Researcher: The target is a Roadblock/LAMTOR2 domain-containing protein from Cryptosporidium.

Target sequence: MINSKRLNELLNREICESDEIKAIILVNKEGGIFSLGVNKESIEISQINHISSVLVSSFNEYKSNNQTIKDLYLESSNGKFIIGHTHFKNLFLIVWFEYNATIGKVHIKFNNINNALSG

Starting minibinder sequence: SIEEMAELLEQLERALAEGADVSEYNELMIKLNILLFRTKDDSEEVEDIEDRAFEVAMEYIEQNN

Predicted starting complex, target first:
Amino acid sequence: MINSKRLNELLNREICESDEIKAIILVNKEGGIFSLGVNKESIEISQINHISSVLVSSFNEYKSNNQTIKDLYLESSNGKFIIGHTHFKNLFLIVWFEYNATIGKVHIKFNNINNALSG
Amino acid sequence: SIEEMAELLEQLERALAEGADVSEYNELMIKLNILLFRTKDDSEEVEDIEDRAFEVAMEYIEQNN
């Protein structure tokens, strides 16, 4: 079971310690927000909703083609995004990175955050 | 402000009880989380709001499994 204080501490730590992360989003399979950490004051509700909806829908569509996928990476003018399963059922991790974050760092940081959720 | 957070939490709790769709739920949850994250206040009142919001999120996830 996810612990509220541990989750809040993790999100605060990762957002505060990284200048490359714009948002950390935990969502269910319908795109319902479970928890959220944001780095920038300019990030709007509509952006979070849009990103969550698009990424969850894309991940579910690709997965349903009888393929086992671990993570989905998306790059746009708004940044670099990764969505993947967490250890918890019906809970996905989305991390929204700055565009200038390097791909190698993006994958490492995503995995570190996802592993920390379990621990 | 704590008053603003408490109002959003009450709206969120009501939305869950009334069976709001994911769009309405998300708008409230996102607004509340943004305020909580920006406040960076660890007072007992803020912690209570965080815990109650977490409980709503847990219940919402369970209802849609």

Modeller: All structures and binding changes here are computed predictions, unconfirmed by measurement.

Researcher: Does valine in place of the binder's Met58 improve affinity?

Modeller: No, predicted affinity is steady. Both side chains rest against target Phe34 from helix 3, so a shorter hydrophobic group seems sufficient. The starting design remains our reference, the best so far, on which each mutant is built.

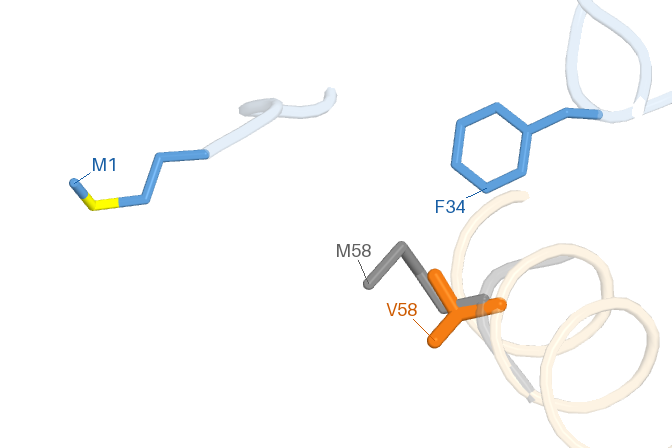
Valine (orange) in place of Met58 (gray), with target Met1 and Phe34 (blue). Here and below, any dashes link polar atoms that lie close in one sampled model; only those that persist from model to model count as bonds in the text.

Researcher: With aspartate in place of Glu27 and serine in place of Asn64, would binding suffer?

Modeller: No, it is predicted to hold steady, so the reference stays. Either acid at position 27 only grazes target Ile45. Ser64 trades contact with target Glu30 for a hydrogen bond to target Asn28, perhaps an even exchange.

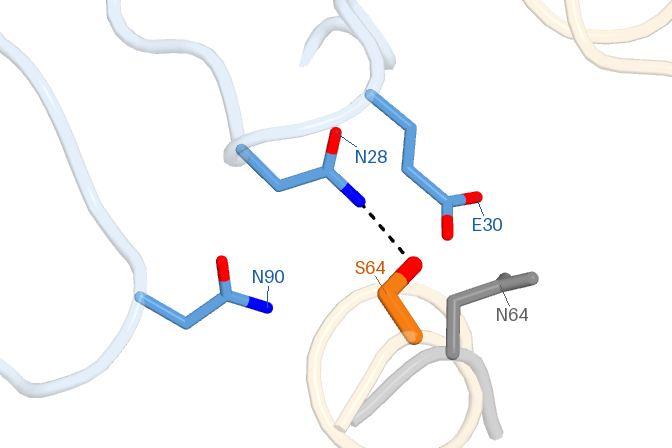
Serine in place of Asn64, with target Asn28, Glu30 and Asn90.

Researcher: Would you expect leucines in place of Asn26 and Glu47 to help engagement?

Modeller: No, they should hinder it badly, and no reliable bound structure emerges. Asn26, on helix 2, hydrogen-bonds to the target's Asn49 and the backbone of its Gly31 and Ile33, which leucine's side chain cannot do. Glu47 has no lasting target contact, so I suspect position 26, though this pair cannot isolate it.

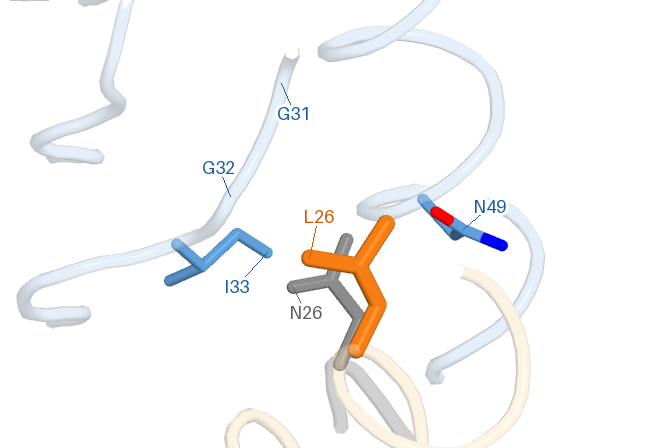
Leucine in place of Asn26, with target Gly31, Gly32, Ile33 and Asn49.

Researcher: Is tyrosine in place of Phe54 likely to hurt the interaction?

Modeller: No, the modelled interaction stays about the same. The ring still lies against target Asn3, Ser4 and Phe34, while contact with target Ile2 becomes a hydrogen bond to its backbone. That bond may only repay the cost of taking the hydroxyl out of water. We keep phenylalanine.

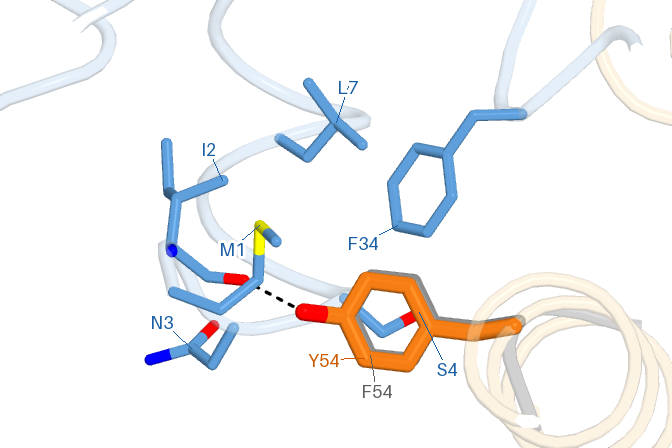
Tyrosine in place of Phe54, with target Ile2, Asn3, Ser4 and Phe34.

Researcher: Does that tyrosine improve affinity alongside histidine in place of Asp51?

Modeller: No, computed affinity is steady, and neither is kept. Tyr54 again bonds to target Ile2, while His51 loses aspartate's hydrogen bond to target Ser4, suggesting that bond is dispensable here.

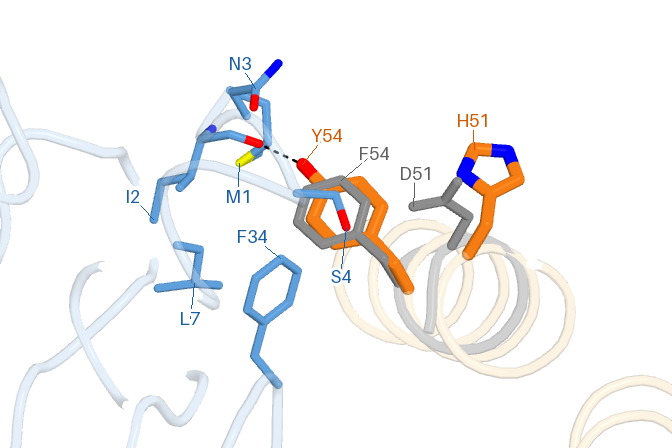
Tyrosine in place of Phe54 and histidine in place of Asp51, with target Ile2, Ser4 and Phe34.

Researcher: With alanine in place of Leu12, would binding suffer?

Modeller: No, predicted binding actually improves, making this the reference. Neither residue has a stable target contact from helix 1. Elsewhere, binder Tyr60 now meets target Gly32, while binder Asn26 and Met29 lose packing against target Ile33. A smaller side chain might let the helices settle differently, but the contacts don't explain the gain.

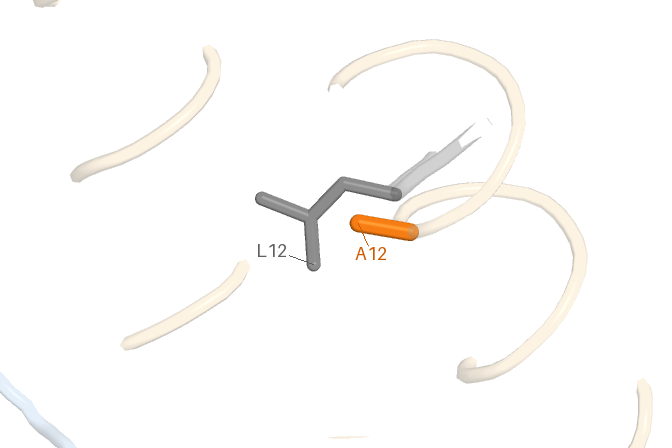
Alanine in place of Leu12, with no target residue near enough to show.

Researcher: Would you expect tyrosine in place of Asn26 to help engagement?

Modeller: No, it should hinder it severely, leaving no convincing modelled complex. The bulky ring probably cannot fit where the small amide bonds to target Gly31, Ile33 and Asn49.

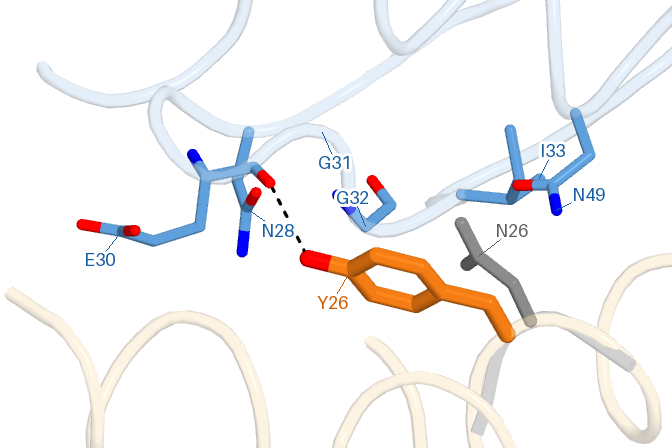
Tyrosine in place of Asn26, with target Gly31, Ile33 and Asn49.

Researcher: Are isoleucine in place of Arg38 and threonine in place of Ala57 likely to hurt?

Modeller: Yes, the predicted harm is large. Arg38 hydrogen-bonds to the backbone of target Lys40 and Glu41, whereas isoleucine merely leans on Lys40. Thr57 still meets target Phe34 but brings bulk and a hydroxyl to that ring. Either mutation could be responsible.

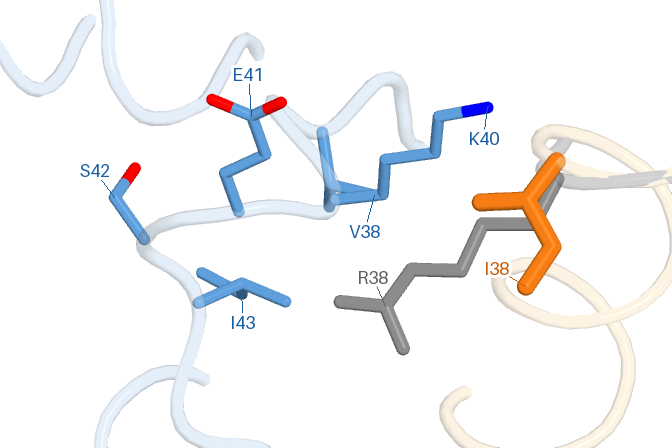
Isoleucine in place of Arg38, with target Val38, Lys40 and Glu41.

Researcher: Do tyrosine in place of Val22 and lysine in place of Arg38 improve affinity?

Modeller: No, predicted affinity drops sharply. Lysine keeps the charge and touches target Glu41 but loses the backbone bonds, so charge alone may not suffice. Tyr22 presses against target Glu30, which valine only brushed, and binder Tyr25 loses packing against target Gly32 and Ile33. The effects cannot be separated.

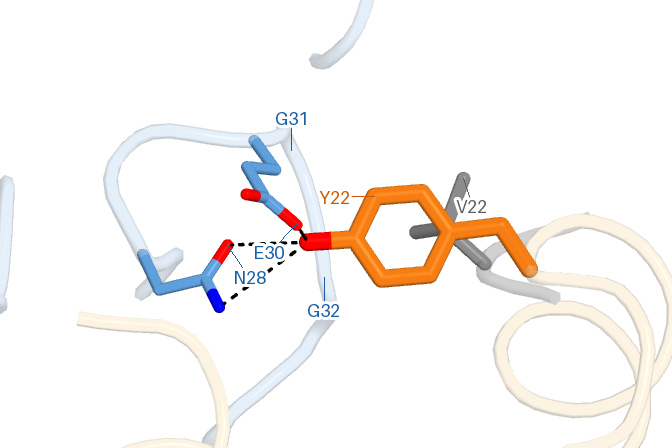
Tyrosine in place of Val22, with target Glu30, Gly31 and Gly32.

Researcher: With proline in place of Val22 and glutamate in place of Ala57, would binding suffer?

Modeller: Yes, predicted binding suffers greatly, and the binder cannot be placed reliably. Proline may disturb helix 2, while glutamate puts a charge where alanine sat against target Phe34. Either is a plausible cause.

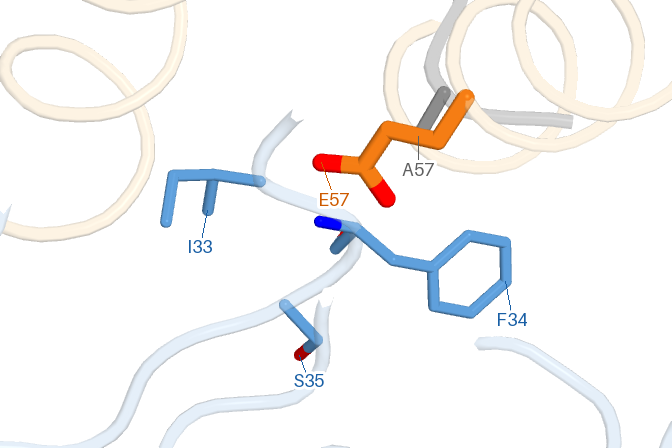
Glutamate in place of Ala57, with target Ile33, Phe34 and Ser35.

Researcher: Would you expect lysine in place of Ile30 to help engagement?

Modeller: No, it should hinder it greatly, with no trustworthy complex predicted. Ile30 nestles among target Ile33, Ile45, Ile48 and Asn49. Burying a charge in that largely hydrophobic patch is probably costly.

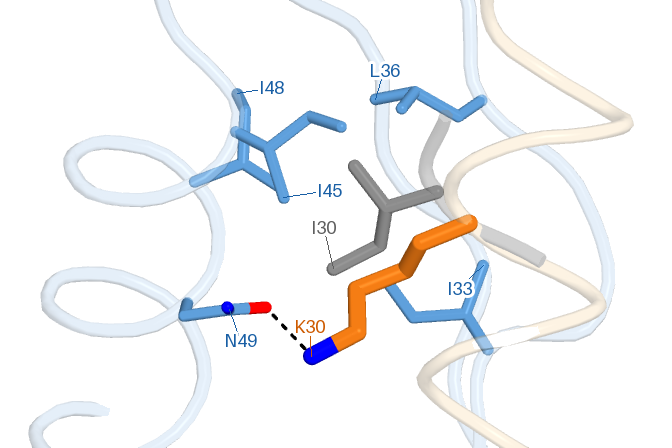
Lysine in place of Ile30, with target Ile33, Ile45, Ile48 and Asn49.

Researcher: Is phenylalanine in place of Tyr25 likely to hurt the interaction?

Modeller: Yes, it is predicted to hurt badly. Tyrosine lies against target Gly32 and Ile33 and hydrogen-bonds to the latter's backbone, whereas phenylalanine only skims Ile33. Since just the hydroxyl is removed, its bond probably anchors the ring.

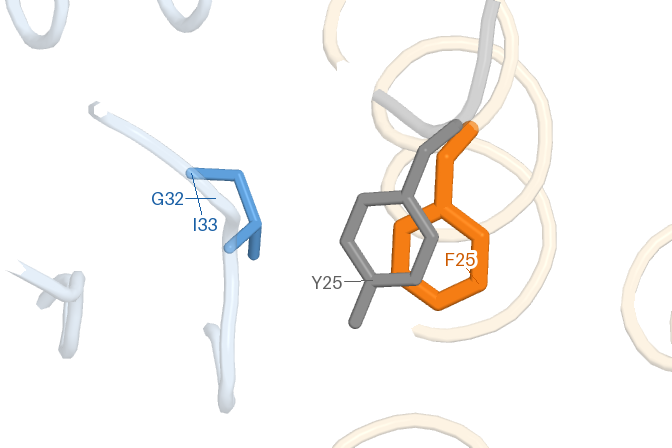
Phenylalanine in place of Tyr25, with target Gly32 and Ile33.

Researcher: Do methionine in place of Phe54 and tyrosine in place of Asn64 improve affinity?

Modeller: No, computed affinity drops. Met54 retains the ring's target neighbours, though a flexible chain may fit them less snugly. Tyr64 still touches target Glu30, but binder positions 64 and 65 lose hydrogen bonds to target Asn90. Neither mutation can be singled out.

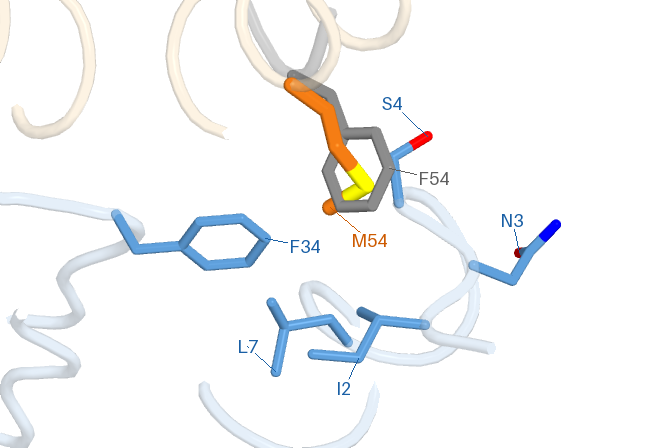
Methionine in place of Phe54, with target Ile2, Asn3, Ser4 and Phe34.

Researcher: With leucine in place of the binder's Asn33, would binding suffer?

Modeller: No, predicted binding actually improves. Asparagine touches target Leu36, while leucine also reaches target Ile33 and Ser35. Binder Asn26 and Met29 regain their packing against target Ile33 too. A nonpolar side chain seems better suited to this hydrophobic stretch, and Leu33 joins Ala12 in the reference.

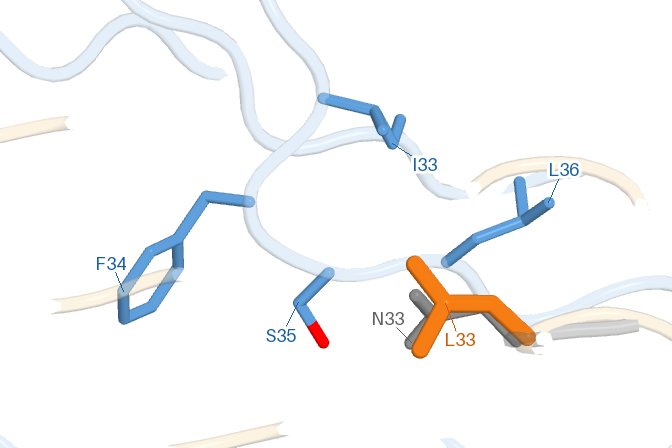
Leucine in place of Asn33, with target Ile33, Ser35 and Leu36.

Researcher: Would you expect isoleucine in place of Asn26 to help engagement?

Modeller: No, it should hinder it severely, and the modelled placement becomes uncertain. Like leucine and tyrosine, isoleucine presumably cannot reproduce the amide's bonds to target Gly31, Ile33 and Asn49.

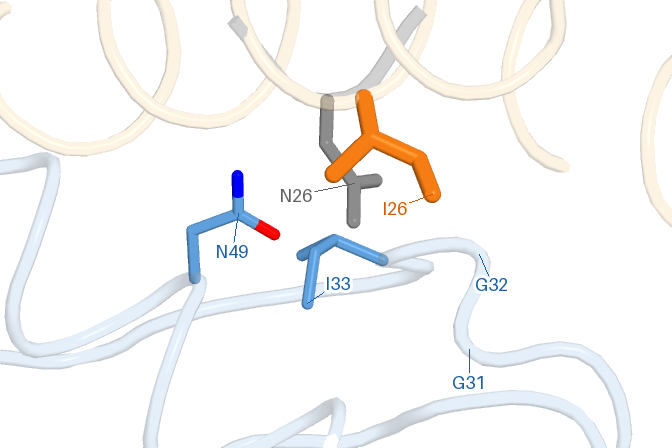
Isoleucine in place of Asn26, with target Gly31, Ile33 and Asn49.

Researcher: Are arginine in place of Glu50 and serine in place of Asn65 likely to hurt?

Modeller: No, they are predicted to help, and both enter the reference. Arg50 reaches target Asn8, whereas Glu50 had no persistent contact in the preceding reference. Ser65 rests against target Asn90, replacing a backbone hydrogen bond. Binder Asp51 and Phe54 also regain contact with target Ser4 and Asn3, respectively. Helix 3 may sit better, but the credit belongs to the pair.

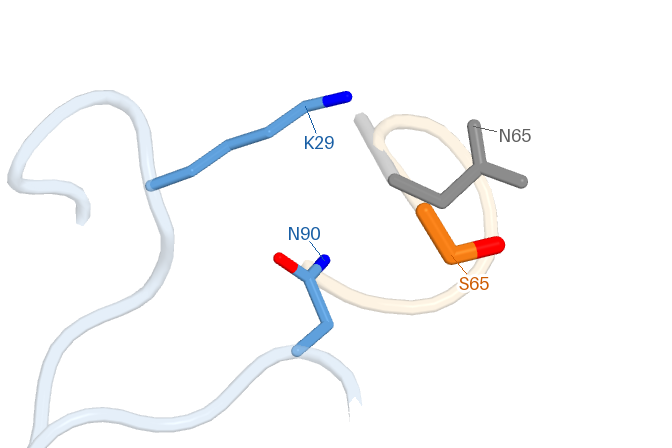
Serine in place of Asn65, with target Lys29 and Asn90.

Researcher: Which design is best overall?

Modeller: The one carrying Ala12, Leu33, Arg50 and Ser65. It is predicted to bind far better than the start, with a confidently modelled interface.

Final sequence: SIEEMAELLEQAERALAEGADVSEYNELMIKLLILLFRTKDDSEEVEDIRDRAFEVAMEYIEQNS

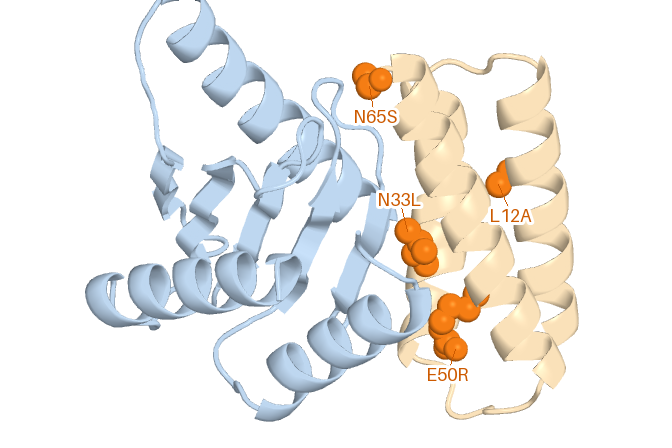
The final complex, with the target pale blue, the binder pale orange and mutated side chains as orange spheres.

Researcher: What does this target want from a binder?

Modeller: The predictions favor a helix 2 that hydrogen-bonds to the target's backbone through Tyr25's hydroxyl, Asn26's compact amide and, less certainly, Arg38. They also favor hydrophobic Ile30 and Leu33 against the target's isoleucines and Leu36. Binder Phe37 covers target Leu11, Ile15 and Val38, though it was never varied.

On helix 3, they favor an aromatic ring at 54, probably a small residue at 57, and methionine or valine at 58, all around target Phe34. Arg50 with Ser65 is favored too, as is Ala12 away from the interface.

They argue against bulky or nonpolar replacements at binder position 26, a charge like lysine's at 30, and losing the hydroxyl at 25. Paired mutations also cast doubt on proline or tyrosine at 22, larger polar residues at 57, and replacing Arg38.